The target is a glutaredoxin-dependent arsenate reductase from Gammaproteobacteria, an enzyme that reduces arsenate to arsenite.

Target sequence: MKIYFNPNCSKCRHAVAQLDENGTEYEVVRYLEDPISPAEVSDLIDMLADPLEDLVRKDQHFRDLGLVASDYLTKEAVVSLLSTHPKLMQRPIIVRDGVAAIARTPEKVEELAS

The binder is an antibody Fv, with each chain numbered sequentially rather than by an antibody scheme.

Starting design: VH: QVQLQESGGGLVNLGGSMTLSCVASGFKSFTSAMSWVRQTPEKTLELVAAIKNNEGETYYPDTLKGRVTISRDNAKKTLYLQMSSLNFEDTALYYCARPLVFPLPFAYWGQGTTVTVSS VL: DIELTQSPPSLPVSLGDQVSISCRSSQSVLRDEGSSFLHWYLQKPGQSPKLVIYKVKNRFSGVPDRFSGSGSGTDFTLKISRVAAEDLGLYFCSQTVQYPWTFGSGTKLEIK

The predicted pose of the binder on its target:
């Protein structure tokens, strides 16, 4: 099991705390410190259970770059964006048994951990 | 090791009622989406009912609405299917099933429990 | 409801053959504007269905690389490049884009 983790994100810290409490073993991927390749982003998208558009954060950074959400509905567009702007990737992402999901709730973390 | 085990099947009279159970083991908690899927004697697979976590939103196919109810007891890690007004088309092998993560397909299946409707 | 039609209904083979199984949906299985949620199961005799391929082309954990999936729109294919004895059984396609989640009519892969 892998978790794509940002230590400054409260949802990431809550997810790790929940996995630790349950005794679940996992590998931390610090994707902002050790950049992930376009190929790795592509693999995440292929495995993703969630809608593709949810993988892109539409926060103040997204708006400051002048981006438009409707431009990022295809795999190729999202790979290009997240490869150059990894801070826009939604987190945490848990990967288990070839499946990836955005795990921002305790219920989602439990679903992937069981 | 994660396992699902169905029970409560058997012979039932036309128009009768029964309740099926599915016990989950090897899960740390029992909060995921769950479903009942049946396989007819012709090997056709059909969704019978689905329930989201926390006894949340349920789904029933239009052809089964009003005579089936899915429920769960998270403390007992048990899923239930209540069926009434049984007809010959309800004769099937009944599975409980769970996706690895919703809405991906079912990764966990039980062994099934057989329901046979007779006159 | 989304109807899934498989062909052929029965596929007699020799071990080592390359085979293809077709699945056609009555309407789109795209979830939102993203990916097709079209999947494949294998049910071996006396067993429960087991997941083989999810989201058109992704092999589930433990599935050998001789299995591949492809397709778009409403037409999808499961391919086995070298059929092994453990690949024999009943194949179902399935969609999870909308309720009711539905299953294909089935394709039986069996020895000639």
């Amino acid at each position: 099991m892998k978790i794509y983790f940002n230590p400054n994100c409260s949802k990431c810290r809550h997810a790790v705390a929940q996995l630790d409490e349950n005794g679940t073993e996992y590998e931390v991927v610090r994707y902002l410190e050790d950049p992930i390749s376009p190929a790795e982003v592509s693999d995440l998208i292929d495995m993703l259970a969630d809608p593709l558009e949810d993988l892109v954060r539409k926060d103040q950074h997204f708006r400051d770059l002048g981006l438009v959400a409707s431009d990022y509905l295809t795999k190729e567009a999202v790979v290009s964006l997240l490869s150059t702007h990894p801070k826009l990737m939604q987190r945490p992402i848990i990967v288990r048994d070839g499946v990836a999901a955005i795990a921002r709730t305790p219920e989602k973390v439990e679903e992937l951990a069981s | 090791q994660v396992q699902l085990q169905e029970s409560g099947g058997g012979l039932v009279n036309l128009g009768g009622s029964m309740t099926l159970s599915c016990v989950a083991s090897g899960f740390k908690s029992f909060t995921s989406a769950m479903s009942w899927v049946r396989q007819t004697p012709e090997k056709t697979l059909e969704l019978v009912a689905a329930i989201k976590n926390n006894e949340g939103e349920t789904y029933y196919p239009d052809t089964l609405k009003g005579r089936v109810t899915i429920s769960r007891d998270n403390a007992k890690k048990t899923l239930y299917l209540q069926m009434s007004s049984l007809n010959f088309e309800d004769t099937a092998l009944y599975y409980c099933a769970r996706p690895l993560v919703f809405p991906l397909p079912f990764a966990y299946w039980g062994q099934g429990t057989t329901v046979t409707v007779s006159s | 409801d989304i109807e899934l039609t498989q062909s052929p209904p029965s596929l007699p083979v020799s071990l080592g053959d390359q085979v293809s199984i077709s699945c056609r949906s009555s309407q789109s299985v795209l979830r939102d504007e993203g990916s097709s949620f079209l999947h494949w199961y294998l049910q071996k005799p006396g067993q429960s269905p087991k997941l083989v391929i999810y989201k058109v082309k992704n092999r589930f954990s433990g599935v050998p690389d001789r299995f591949s999936g492809s397709g778009s729109g409403t037409d999808f294919t499961l391919k086995i490049s070298r059929v092994a004895a453990e690949d024999l059984g009943l194949y179902f396609c399935s969609q999870t884009v909308q309720y009711p989640w539905t299953f294909g009519s089935g394709t039986k892969l069996e020895i000639k």

The site on the target spans a helix end and loop from I45 to P51, a strand and turn from R96 to V99, and the C-terminal helix leading to S114, with N22 at one edge. Nothing here is measured: all structures and outcomes come from computation. Each design is compared with the working design, the best one so far.

## Design 1: heavy-chain P103R

Should heavy-chain P103R bind the target worse than the working design, which for now is the starting sequence?

Result: Yes, it is predicted to bind far worse. Heavy-chain P103, in CDR-H3, rests against the target's A49. With arginine, the model cannot place the antibody reliably, so there are no new contacts to read. Proline is compact and restricts the backbone, and a long, charged side chain may both crowd A49 and loosen the loop. The proline stays.

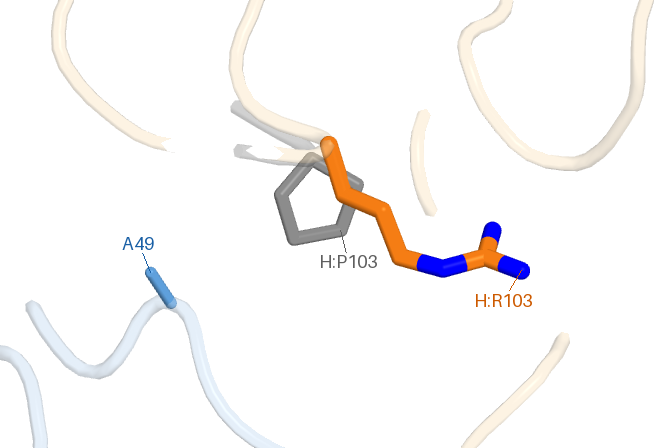
Heavy-chain P103R beside target A49, with the old side chain in gray, the new one in orange and target residues in blue. Only one of the repeated predictions is pictured each time, with dashes for its possible hydrogen bonds; a bond that most other predictions lack is treated as absent in the text.

## Design 2: heavy-chain Y108E

Weaker or stronger: the binder with heavy-chain Y108E?

Result: Much weaker, by prediction. Heavy-chain Y108, at the end of CDR-H3, hydrogen-bonds to the target's R96. Glutamate might seem a natural partner for arginine, yet no dependable complex emerges. It is shorter than tyrosine and has no ring, so it may fail to reach R96 or to support the base of the loop. The replacement is dropped.

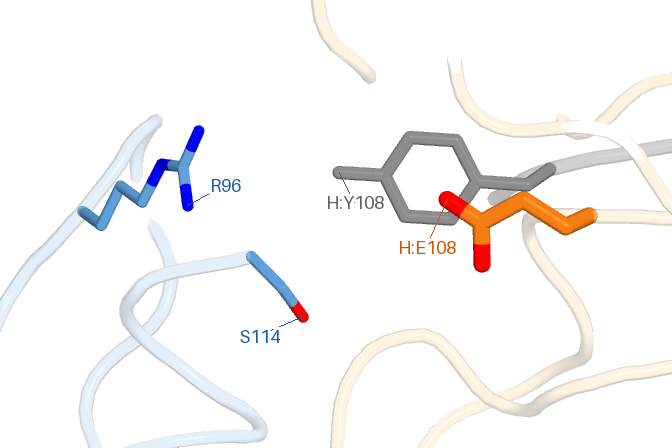
Heavy-chain Y108E with target R96 and S114.

## Design 3: light-chain R31L

Is the light-chain R31L variant worse at binding than the working design?

Result: No, it is computed to be about equivalent. Light-chain R31, in CDR-L1, only grazes the target's P51, whereas leucine settles against it. Leucine suits proline's nonpolar ring, but this added contact apparently counts for little. The working design keeps R31.

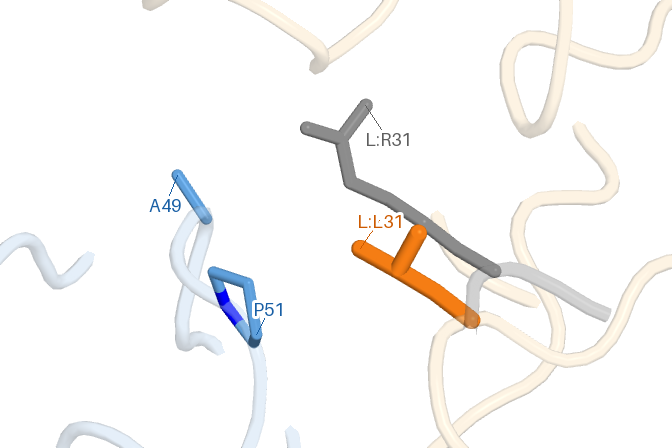
Light-chain R31L with target A49 and P51.

## Design 4: heavy-chain Y108H

Would heavy-chain Y108H be expected to bind worse than the working design?

Result: Yes, far worse in the prediction. Histidine offers a ring and can form hydrogen bonds, but like glutamate it leaves the binding arrangement uncertain. Both are shorter than tyrosine, which suggests that the reach to the target's R96, or the bulk of the larger ring, matters. Tyrosine is retained.

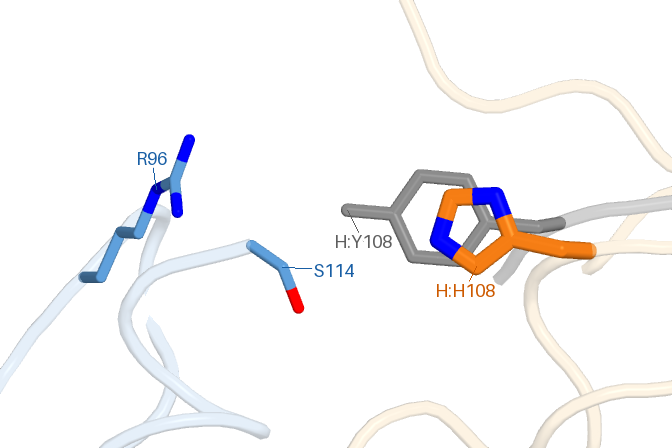
Heavy-chain Y108H with target R96 and S114.

## Design 5: heavy-chain V101Y

Does heavy-chain V101Y make binding weaker or stronger?

Result: Predicted binding is much weaker. Heavy-chain V101, in CDR-H3, nestles among the target's A49, K108, E111 and L112. With tyrosine, the model finds no trustworthy fit. A space that suits a small, branched side chain probably has no room for an aromatic ring. Valine stays.

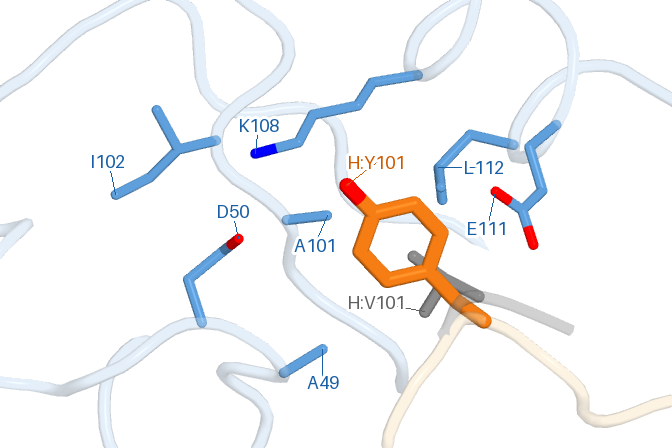
Heavy-chain V101Y among target residues including A49, K108, E111 and L112.

## Design 6: heavy-chain F102L and light-chain R31T

Is the variant with both heavy-chain F102L and light-chain R31T a worse binder?

Result: Yes, it is modelled as far worse. Heavy-chain F102 hydrogen-bonds through its backbone to the target's E111, and light-chain R31 brushes P51. After the two replacements, the complex cannot be predicted with confidence. Leucine has the same backbone groups, so any harm from F102L would probably be indirect, through the shape of CDR-H3. Neither replacement is tested alone, so the loss cannot be assigned to one, and both are discarded.

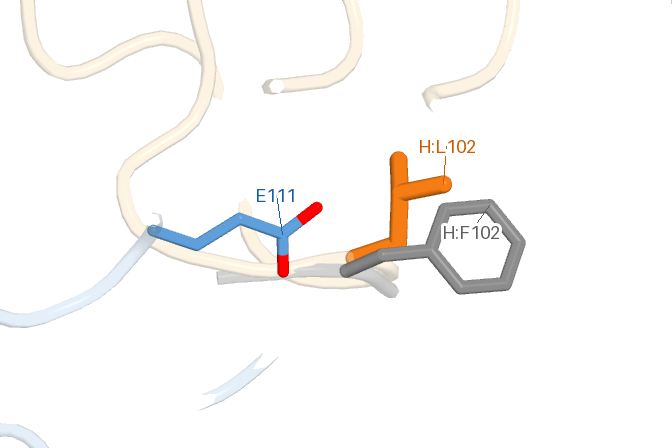
Heavy-chain F102L with target E111.

## Design 7: heavy-chain L100R

Should the heavy-chain L100R variant bind worse than the working design?

Result: No, it is predicted to bind far better. Heavy-chain L100, in CDR-H3, lies against the target's V99. Arginine keeps that contact, reaches D97 to form a salt bridge, and hydrogen-bonds to the backbone of E111, L112 and S114. Light-chain Y54 also gains contact with the target's M47.

Backbone carbonyls at a helix's C-terminal end often lack partners, and a positive hydrogen-bond donor suits them well. Arginine can serve them while its hydrocarbon stem covers V99, which seems to outweigh the like charge of nearby target R96. This becomes the working design.

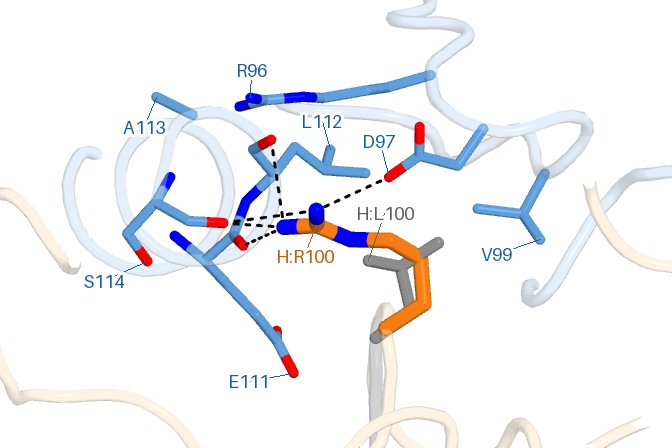
Heavy-chain L100R with target R96, D97, V99 and E111 through S114.

## Design 8: light-chain D32N

Weaker or stronger: the binder with light-chain D32N?

Result: Weaker, according to the model. Light-chain D32, in CDR-L1, sits against the target's P51, while asparagine gives that up and only skims E53. Farther away, heavy-chain R100 loses its salt bridge to D97 and heavy-chain S29 its hydrogen bond to E110. Removing a negative charge near acidic residues looks helpful, but the lost contacts suggest a small, unfavorable shift of the whole interface. The replacement is not kept.

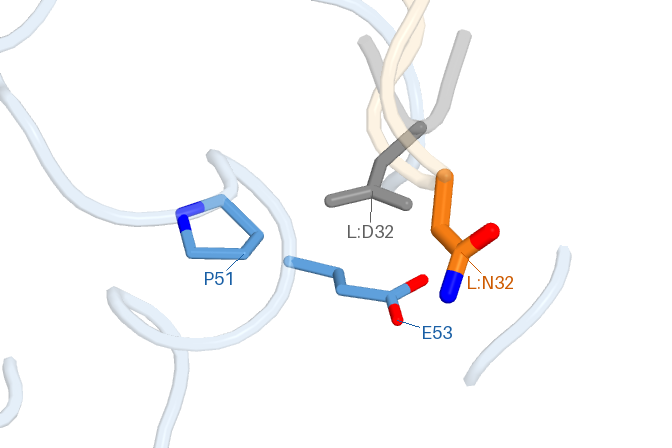
Light-chain D32N with target P51 and E53.

## Design 9: heavy-chain R98W

Is heavy-chain R98W worse at binding than the working design?

Result: Yes, the prediction is far worse. Heavy-chain R98, at the start of CDR-H3, hydrogen-bonds to the backbone of the target's E111 and to S114. Tryptophan leans on E111 but makes neither bond, and heavy-chain R100 loses its hold on D97 and V99. Heavy-chain K28 and V101 gain some nonpolar contact, which apparently cannot replace the polar network. R98 stays.

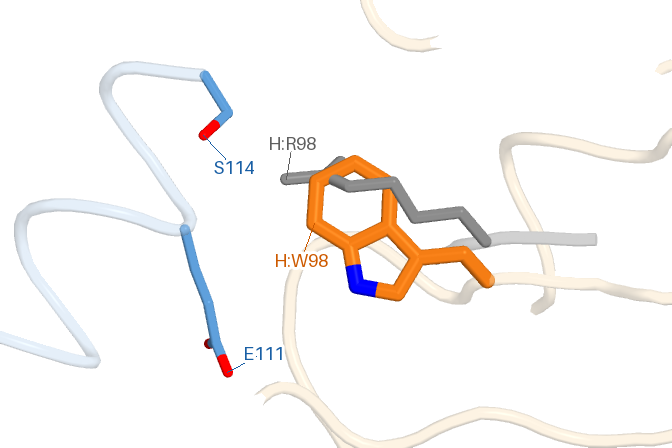
Heavy-chain R98W with target E111 and S114.

## Design 10: heavy-chain R98K

Should heavy-chain R98K, which keeps the positive charge, bind worse than the working design?

Result: Yes, it is expected to bind worse, though the drop is smaller than with tryptophan. Lysine hardly reaches the target's E111 and reproduces neither hydrogen bond. Heavy-chain K28 and V101 again pick up contacts, while others go, including that of light-chain D32 with P51. The two replacements together suggest that charge is not enough, and that the helix end needs arginine's reach and its broad, flat hydrogen-bonding group. Arginine is retained.

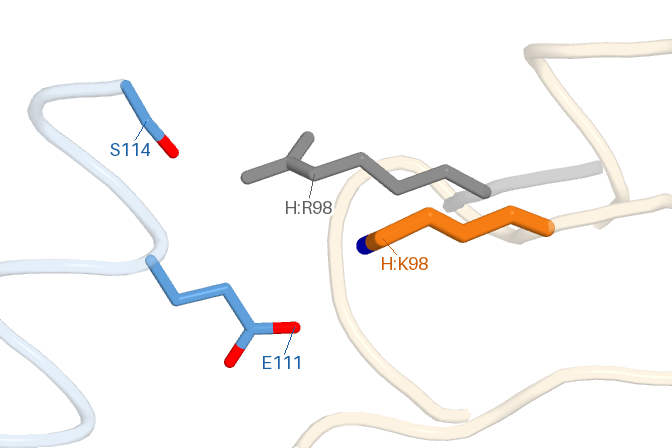
Heavy-chain R98K with target E111 and S114.

## Design 11: heavy-chain K52E and light-chain D32F

Weaker or stronger: the binder with heavy-chain K52E and light-chain D32F?

Result: Stronger, as modelled. Heavy-chain position 52, in CDR-H2, has no lasting contact with the target before or after. Light-chain F32 keeps the contact with P51 and extends it to D50. Elsewhere, heavy-chain R100 now lies against the target's R96, and light-chain S61 forms a backbone-to-backbone hydrogen bond with D97.

An aromatic ring pairs well with proline, and unlike asparagine it preserves the P51 contact. That is a plausible explanation, but no design separates it from K52E. Both replacements enter the working design.

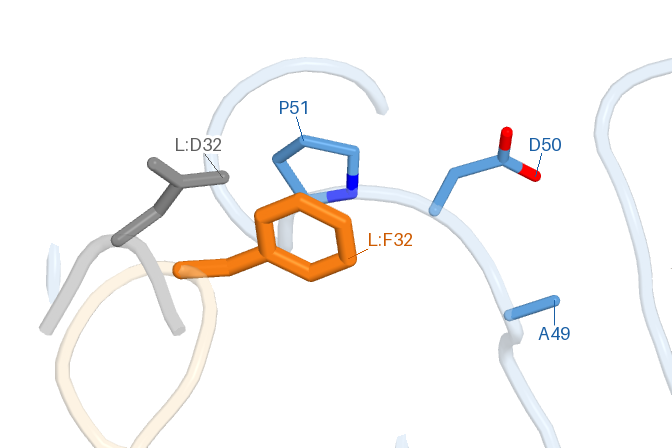
Light-chain D32F with target A49, D50 and P51.

## Design 12: heavy-chain K28T

Is the heavy-chain K28T variant worse at binding the target?

Result: No, the two are predicted to be about equal. Heavy-chain K28, in CDR-H1, touches the target's N22 and hydrogen-bonds to its backbone. The shorter threonine bonds to E110 instead, so one polar contact seems to compensate for the other. With no clear gain, K28 stays.

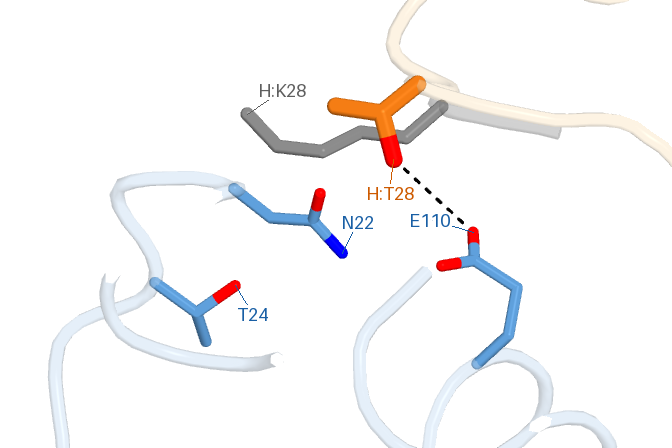
Heavy-chain K28T with target N22, T24 and E110.

## Design 13: heavy-chain N54D

Would heavy-chain N54D be expected to bind worse than the working design?

Result: Yes, computed binding is worse. This CDR-H2 position only just meets the target's E107 with either side chain, so the contacts do not explain the difference. Repulsion between the new aspartate and E107 is a possibility, since charges act without close contact. The replacement is dropped.

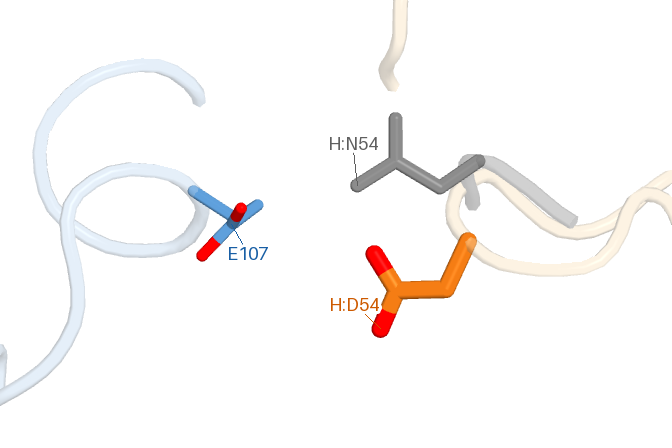
Heavy-chain N54D with target E107.

## Design 14: light-chain E33P

Does light-chain E33P make binding weaker or stronger?

Result: The model predicts stronger binding. Light-chain E33, in CDR-L1, makes glancing contact with the target's L73, and proline is similarly light on L52, E53 and L73. Heavy-chain K28 takes over from F27 in touching S114, and heavy-chain V101 loses contact with K108. These shifts do not account for the gain. Proline may steady the loop, or it may help by removing a negative charge near the target's E53. It joins the working design.

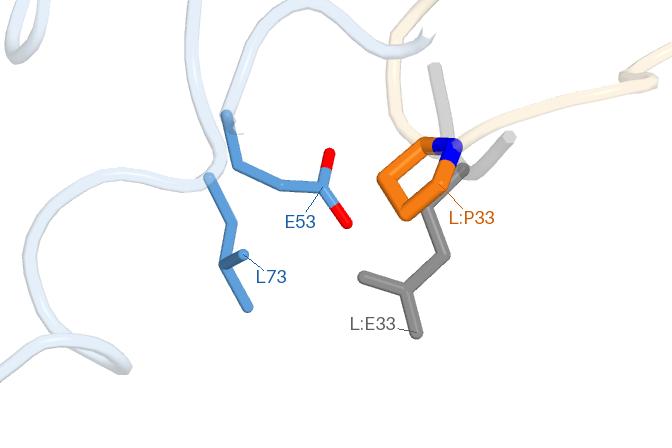
Light-chain E33P with target E53 and L73.

## Design 15: heavy-chain T31A and light-chain K55I

Is the variant with heavy-chain T31A and light-chain K55I worse at binding?

Result: Yes, far worse by prediction. Heavy-chain T31, in CDR-H1, hydrogen-bonds to the target's E110, whereas alanine merely touches it. Light-chain K55, in CDR-L2, hydrogen-bonds to the backbone of I45, D46 and L48 at another helix end, and isoleucine has no side-chain donor to do so. Light-chain Y54 and F60 also lose their respective contacts with M47 and V99. Each replacement removes polar bonding, so either or both may be responsible. Neither is kept.

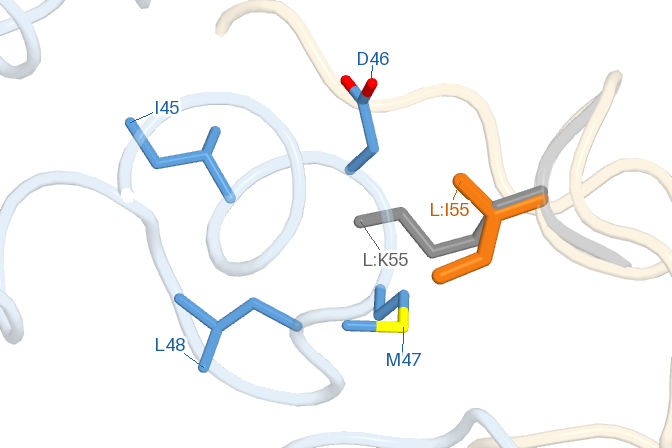
Light-chain K55I with target I45, D46, M47 and L48.

## The best design

The best design overall is design 14, which carries heavy-chain K52E and L100R with light-chain D32F and E33P. It is predicted to bind far better than the start, and its interface is modelled with confidence.

Final sequence: VH: QVQLQESGGGLVNLGGSMTLSCVASGFKSFTSAMSWVRQTPEKTLELVAAIENNEGETYYPDTLKGRVTISRDNAKKTLYLQMSSLNFEDTALYYCARPRVFPLPFAYWGQGTTVTVSS VL: DIELTQSPPSLPVSLGDQVSISCRSSQSVLRFPGSSFLHWYLQKPGQSPKLVIYKVKNRFSGVPDRFSGSGSGTDFTLKISRVAAEDLGLYFCSQTVQYPWTFGSGTKLEIK

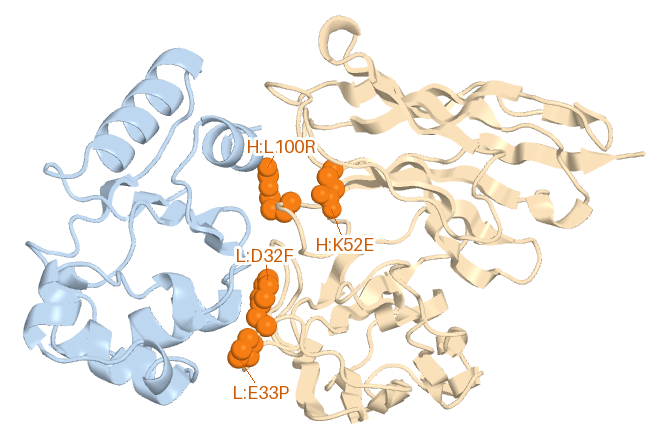
The whole final complex, with the target in pale blue, the binder in pale orange and side chains that differ from the start as orange spheres.

## What this target wants

Above all, the predictions favor arginines at heavy-chain 98 and 100, which bond to the end of the target's C-terminal helix, with R100 also pairing with D97. Light-chain K55 meets the other helix end, and heavy-chain S29 and T31 bond to E110. These donors look worth keeping, though none of the three is tested alone.

Around the target's A49, V99 and L112, the predictions favor compact nonpolar side chains at heavy-chain 101 and 103, beside the existing F102 and L104. Tyrosine is preferred at heavy-chain 108, although its bond to R96 is not seen in the final model. In CDR-L1 they favor proline at 33 and, in combination with heavy-chain K52E, phenylalanine at 32 against P51. Heavy-chain 28 and light-chain 31 each tolerate a change without benefit.

The predictions argue against bulky side chains at heavy-chain 101 and 103, lysine or tryptophan at heavy-chain 98, and an added negative charge beside the target's E107.